Nanobody changes at the DNA-binding domain of Non-histone chromosomal protein 6

The most distinctive feature of this site is an exposed phenylalanine with basic side chains nearby. It belongs to Non-histone chromosomal protein 6 from leotiomyceta, an HMG-box protein, a family known for binding and bending DNA.

Target sequence: MPKEAKAKKAPKGRTEKKKKDPNAPKRGLSAYMFFANEQRENVREENPGITFGQVGKVLGERWKALNDKQRTPYEAKAAQDKKRYEDEKASYNADAEEEESS

The phenylalanine is Phe52. Around it lie target helix residues including Tyr32, Met33, Asn37, Arg40, Glu41, Arg44, Gly56 and Lys64, with Leu29 in a nearby loop. The binder is a nanobody, numbered here sequentially along its chain.

Starting nanobody: QVKLQESGGGLVQPGESLTLSCAVSVRDFDKYDVGWYRQAPGKQREMVASIDINGKTYYLDSVKGRFTVSRDNTKNTVKLQMNSLKPEDTAIYYCNALLLIDGESYEYWGQGTQVTVSS

In the starting model, binder residues Tyr37, Ser50, Asn96 and Leu98 packed against target Phe52. Three binder side chains formed salt bridges: Asp33 with target Arg40, Lys56 with target Glu41, and Glu104 with target Lys64. Structures and binding outcomes alike were computed from modelled complexes, not measured. Each round was compared with the baseline, the best design so far.

Round 1. The changes were D30Q in CDR1, I53T in CDR2 and D102T in CDR3. The trio ranked lower in the predictions, so the baseline stayed. Ile53 had packed on target Asn37, while Asp30 and Asp102 had only light contact with the target. None of the new side chains was placed reliably by the model. Threonine's smaller nonpolar surface may have cost some packing at 53, but the round cannot separate the three.

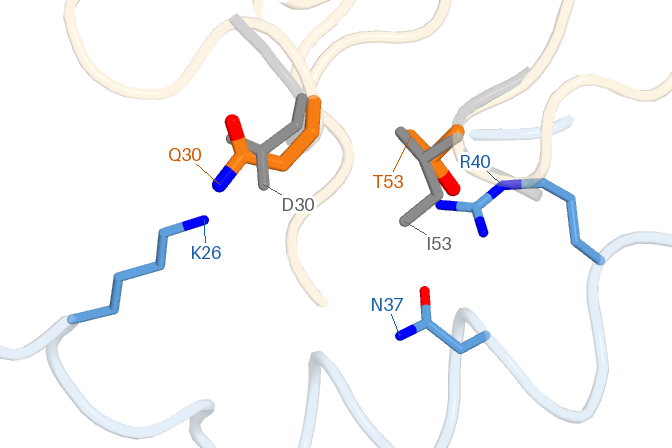
Changes I53T and D30Q, laid onto the earlier design's pose, with old side chains gray, new ones orange, and target Lys26, Asn37 and Arg40 blue. Only one of the repeated predictions is pictured each time, with dashes for its possible hydrogen bonds; only those that persist from model to model count as bonds in the text.

Round 2. K31F in CDR1 was paired with I53V in CDR2. Predicted binding was stronger, and both changes entered the baseline. Lys31 had packed on target Leu29 alone; Phe31 packed on Arg27, Leu29 and Met33. Val53 moved its contact from target Asn37 to Arg40. A likely contributor is the larger hydrophobic surface at 31, though the pair was never split.

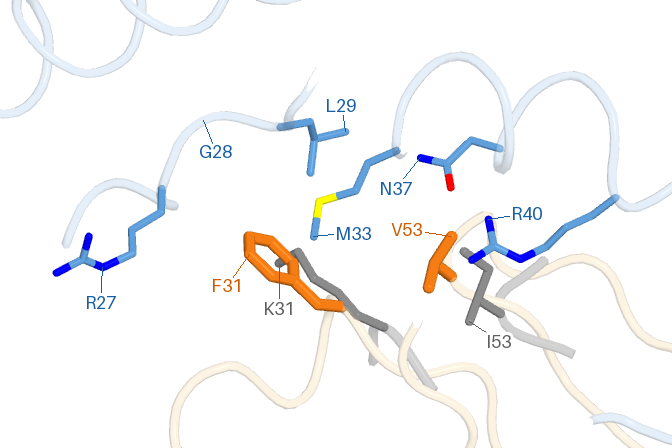
Changes K31F and I53V beside target Arg27, Leu29, Met33, Asn37 and Arg40.

Round 3. D52Y in CDR2 was combined with L100Y and E104G in CDR3. This version is expected to be a weaker binder, and the baseline was kept. Tyr52 and Tyr100 both touched more of the target than their predecessors, with Tyr100 adding a hydrogen bond to Arg40. Gly104, however, has no side chain to keep the salt bridge with target Lys64, and that lost charge pairing may have outweighed the gains.

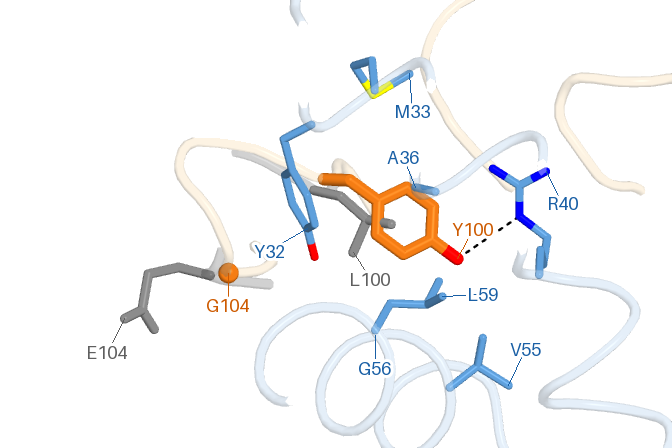
Changes L100Y and E104G near target Tyr32, Ala36, Arg40, Gly56 and Leu59.

Round 4. V53F in CDR2 came with L100Y in CDR3, this time with Glu104 intact. The design ranked higher in the predictions, and both changes were carried forward. Phe53 packed on target Leu29, Met33 and Asn37, where Val53 had met only Arg40. Tyr100 kept the Leu100 contact with Tyr32 and added Ala36, Leu59 and a hydrogen bond to Arg40. Two larger aromatic side chains probably bury more surface here.

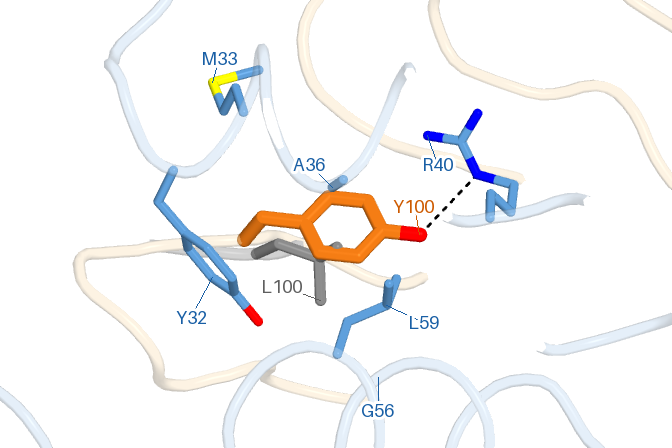
Change L100Y beside target Tyr32, Ala36, Arg40 and Leu59.

Round 5. R27E in CDR1 and S105I in CDR3 were made together. Predicted binding was far weaker, and neither was kept. Arg27 had lightly touched the target's basic tail, around Lys12, Arg14 and Lys20, where an acid should be no worse matched by charge. Ser105 had hydrogen-bonded to target Tyr32 and to the backbone of Gly56. Isoleucine's side chain cannot make those bonds, which may explain part of the drop, although the model was unsure of both new side chains.

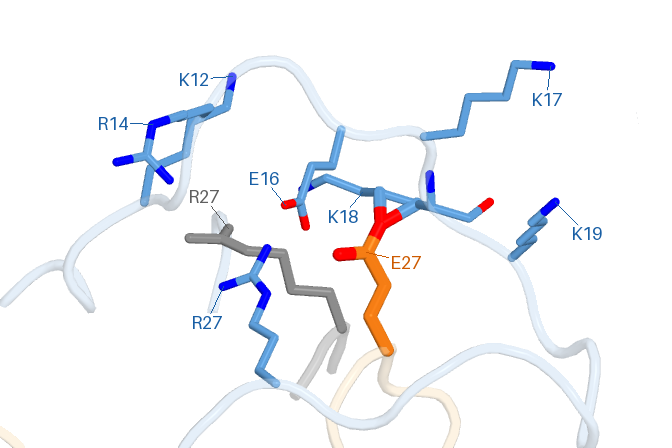
Change R27E near target Lys12, Arg14, Lys17 and Lys18.

Round 6. The changes were L98M and E104I, both in CDR3. The pair ranked far lower in the predictions and was set aside. Leu98 had packed on target Phe52 and Gly56, and Glu104 had paired with target Lys64. Neither replacement settled into a dependable position. Isoleucine carries no charge to answer the lysine, a plausible part of the loss; the share due to methionine is unknown.

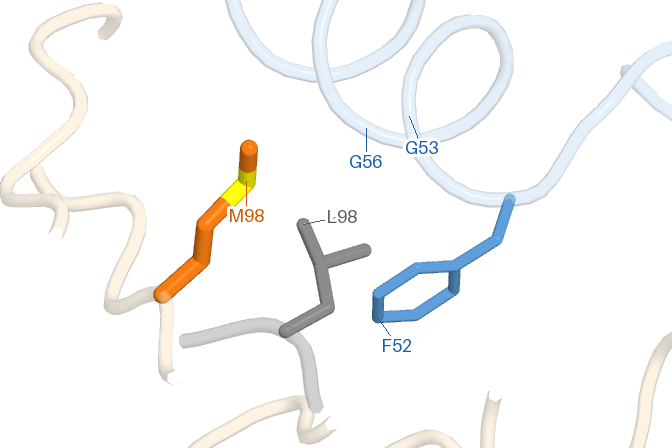
Change L98M beside target Phe52, Gly53 and Gly56.

Round 7. G35D, at the end of CDR1, was joined by E104R in CDR3. This design is expected to be a far weaker binder, so the baseline held. Gly35 had sat lightly against target Phe52. At 104, arginine put a positive charge where glutamate had balanced target Lys64, and like charges repel. That is a reasonable inference, but the model gave no trustworthy placement for either residue.

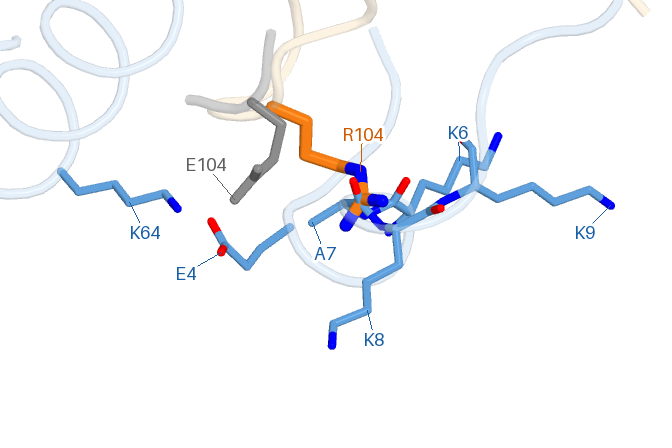
Change E104R, laid onto the earlier design's pose, with target Lys64 and the tail residues Glu4, Lys6, Lys8 and Lys9.

Round 8. V26P in CDR1 was tried with F53Y in CDR2. Predicted binding was weaker, and Val26 and Phe53 remained. Position 26 had no lasting contact with the target before or after. Tyr53 kept Phe53's packing on target Leu29, Met33 and Asn37, and gained a hydrogen bond to the backbone of Met33. Elsewhere, Asp28 lost its salt bridge with target Arg27, and Tyr58 its packing on Arg44. The contacts do not show which change was responsible.

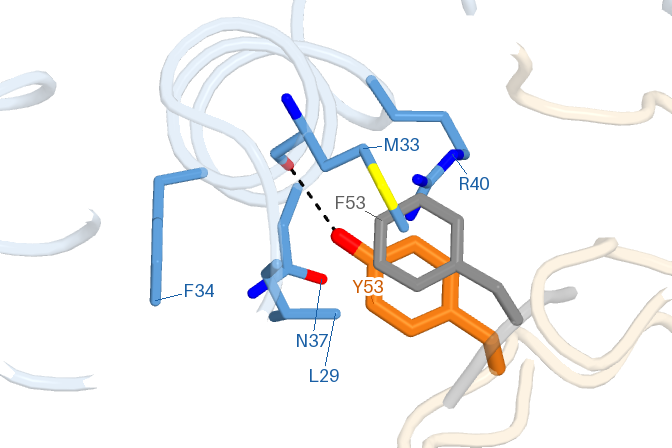
Change F53Y beside target Leu29, Met33, Asn37 and Arg40.

Round 9. V26T and G35F, both in CDR1, were the next changes. They ranked far lower in the predictions and were dropped. Val26 had touched nothing on the target consistently, whereas Gly35 had lain close to Phe52. Bulk at 35 may be poorly tolerated, which would also fit the aspartate of round 7, but again the new side chains could not be positioned with confidence.

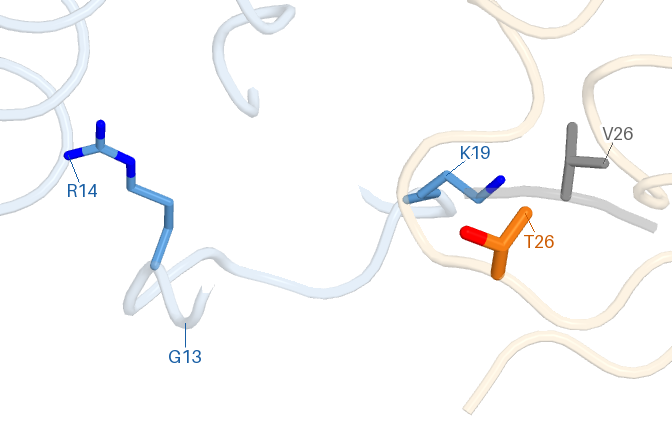
Change V26T with target Gly13, Arg14 and Lys19.

Round 10. N54F in CDR2 was paired with I101Y in CDR3. Predicted binding was essentially unchanged, and the baseline stayed as it was. Asn54 had hydrogen-bonded to target Asn37; Phe54 instead packed on Leu29 and Asn37. Residue 101 made only slight contact with target Tyr32 in either form. A polar contact was perhaps traded for a nonpolar one of similar value.

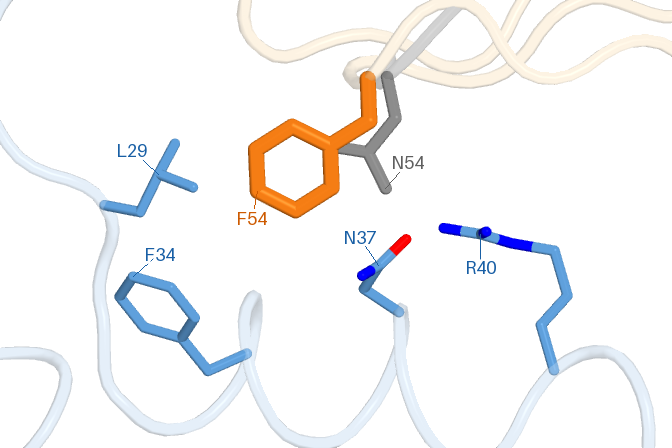
Change N54F beside target Leu29, Asn37 and Arg40.

Round 11. D30S in CDR1 accompanied N54D in CDR2. The design is expected to be a stronger binder, and both changes joined the baseline. Ser30 gave up Asp30's packing on target Lys26. Asp54 preserved the hydrogen bond to target Asn37 and also packed on it. The closer fit at Asn37 may have more than repaid the loss at Lys26, but the two effects were not separated.

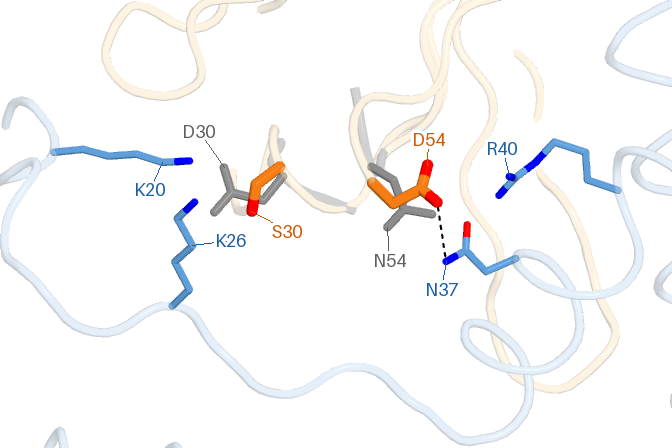
Changes N54D and D30S near target Lys20, Lys26, Asn37 and Arg40.

Round 12. Three CDR2 changes were made: D52Y, D54S and Y58N. Together they ranked higher in the predictions, and all three were carried forward. Asp52 had packed on and salt-bridged target Arg40. Tyr52 packed on Arg40 and Phe52 and hydrogen-bonded to Glu41 and Arg44. Ser54 retained the hydrogen bond to Asn37, while Asn58 replaced Tyr58's packing on Arg44 with a hydrogen bond. Tyrosine can offer both a ring and a hydroxyl, which probably suits this mixed patch; in round 3 the same residue had arrived alongside the loss of Glu104.

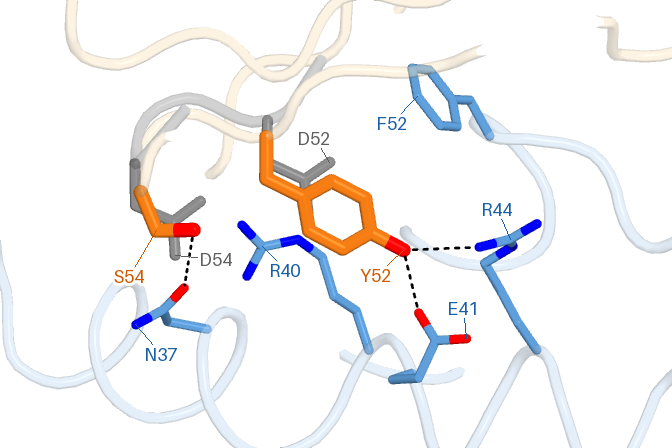
Changes D52Y and D54S beside target Asn37, Arg40, Glu41, Arg44 and Phe52.

Round 13. D28E and S30D in CDR1 were combined with F53Y in CDR2. Predicted binding was weaker, and the baseline was retained. Glu28 kept the salt bridge with target Arg27, and Asp30 formed a new one with Lys26. Tyr53 kept the packing of Phe53 and added contact with Arg40 and the backbone of Met33. Tyr52 lost its hydrogen bond to target Arg44, but the contacts as a whole do not account for the decline.

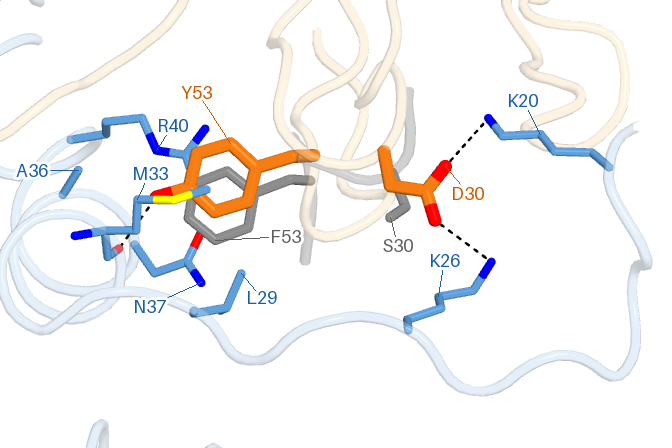
Changes F53Y and S30D near target Lys26, Leu29, Met33, Asn37 and Arg40.

Round 14. S30D, Y52D and Y100L restored the starting residue at one CDR1, one CDR2 and one CDR3 position. The result ranked lower in the predictions, so none was adopted. Asp52 regained the salt bridge with target Arg40 but lost contact with Phe52, Glu41 and Arg44. Leu100 packed only on Tyr32, without Ala36 or Leu59. Asp30 made no lasting contact. Less aromatic surface is a likely contributor.

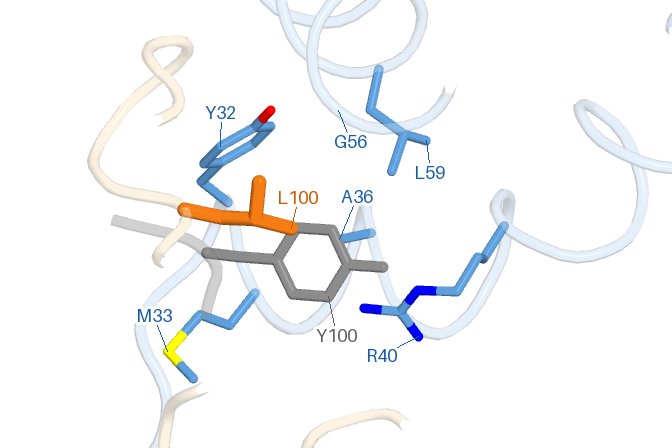
Change Y100L beside target Tyr32, Ala36, Arg40 and Leu59.

Round 15. Y52I in CDR2 was made with D102F in CDR3. Predicted binding was far weaker, and both were rejected. Tyr52 had combined packing on target Arg40 and Phe52 with hydrogen bonds to Glu41 and Arg44; an isoleucine side chain cannot form such bonds. Asp102 had merely brushed target Tyr32. Both new side chains were modelled without a reliable position, so the division of blame is open.

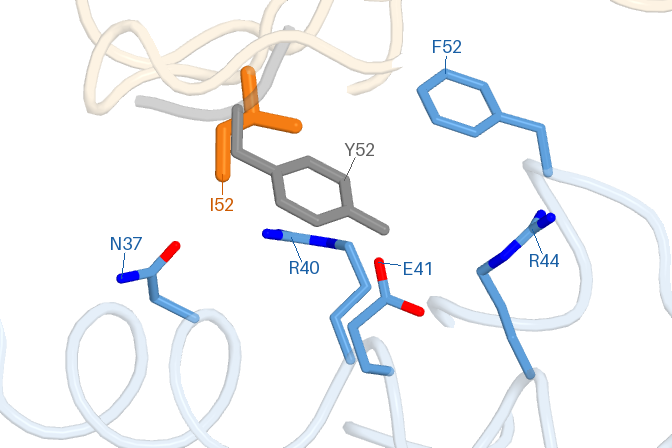
Change Y52I near target Arg40, Glu41, Arg44 and Phe52.

Round 16. D28Y in CDR1 and G103Y in CDR3 were introduced together. The pair is expected to be a far weaker binder, and the baseline stood. Tyr28 still packed on target Arg27 but no longer had the charge for a salt bridge. Tyr103 packed on target Tyr32 and Trp63, where Gly103 had made only light contacts. The lost charge pairing may have hurt, yet it hardly explains so large a fall.

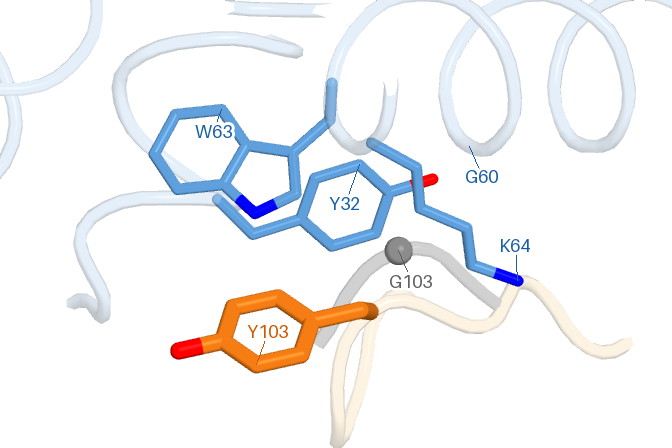
Change G103Y beside target Tyr32, Gly60, Trp63 and Lys64.

Round 17. V26T in CDR1, K56L in CDR2 and E107F in CDR3 were tested as a set. They ranked far lower in the predictions and were discarded. Residue 26 again stayed clear of the target. Leu56 could not keep the salt bridge of Lys56 with target Glu41, and Phe107 exchanged a hydrogen bond to the backbone of Gly53 for packing on it. Losing both polar links probably mattered, in proportions unknown.

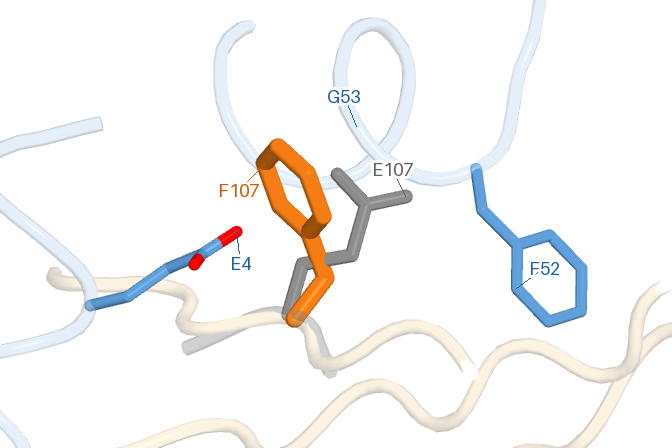
Change E107F near target Glu4, Phe52 and Gly53.

Round 18. V26Y in CDR1 was paired with L98G in CDR3. Predicted binding was far weaker, and neither change was retained. Tyr26 made no lasting target contact. Leu98 had packed on target Phe52; glycine left only a faint touch there, and the modelled pose shifted. Phe31, Phe53 and Tyr100 each lost part of their packing. Removing a hydrophobic side chain from beside Phe52 is a plausible cause.

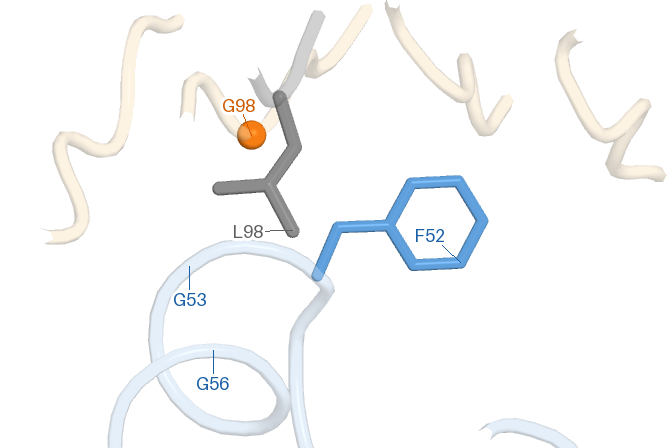
Change L98G beside target Phe52, Gly53 and Gly56.

Round 19. F31K in CDR1 and Y100L in CDR3 brought back two starting residues. The design ranked far lower in the predictions, and the baseline was unchanged. Lys31 packed on target Met33 and hydrogen-bonded to the backbone of Gly28, but lost the packing on Arg27 and Leu29. Leu100 kept Tyr32 and lost Ala36 and Leu59. The loss of two aromatic contacts is the likeliest reason, with no way to weigh one against the other.

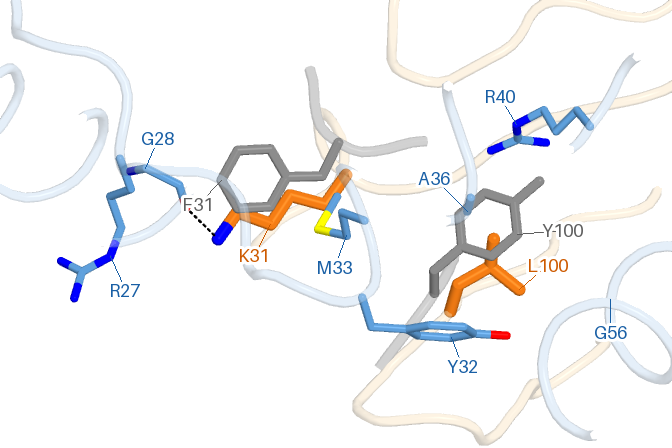
Changes Y100L and F31K near target Arg27, Gly28, Tyr32, Met33 and Ala36.

The best design overall was the baseline set in round 12. It is predicted to bind far more strongly than the starting nanobody, through an interface modelled with moderate confidence. It differs from the start by D30S, K31F, D52Y, I53F, N54S, Y58N and L100Y.

Final nanobody: QVKLQESGGGLVQPGESLTLSCAVSVRDFSFYDVGWYRQAPGKQREMVASIYFSGKTNYLDSVKGRFTVSRDNTKNTVKLQMNSLKPEDTAIYYCNALLYIDGESYEYWGQGTQVTVSS

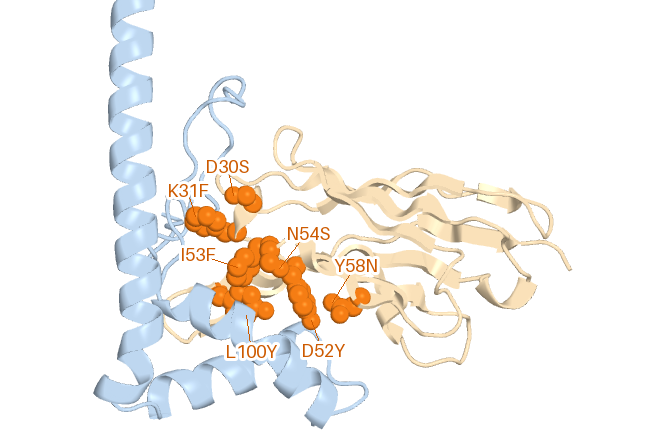
The whole final complex, with the target pale blue, the binder pale orange, and the side chains that differ from the start shown as orange spheres.

What this target wants, as far as the predictions show, is aromatic contact framed by matched charges. They favor phenylalanine at binder positions 31 and 53, against target Leu29 and Met33, and tyrosine at 100, against Tyr32, Ala36 and Leu59. Tyrosine at 53 kept the packing but fell in both its rounds, always in company. Tyrosine at 52 suits the patch of Arg40, Glu41, Arg44 and Phe52, provided the rest of the interface is intact.

Leucine is the favored residue at 98, beside Phe52. At 54, a small polar residue that reaches Asn37 did well, though phenylalanine was no worse overall; asparagine at 58 came through only as part of a group. Among the charged positions, Asp33 was never varied, but its salt bridge with Arg40 persists in the final model. Glutamate at 104 is the most consistent lesson: glycine, isoleucine and arginine there all belonged to losing designs. Lys56 and Glu107 also look worth keeping, each on the evidence of one mixed round.

The predictions advise against side chains larger than glycine at 35, isoleucine at 105, and changes at 26, which lost in every combination despite making no lasting contact. Extra contacts alone are a poor guide, since several losing designs gained them. Because every round combined changes, each of these preferences remains an inference to be tested singly.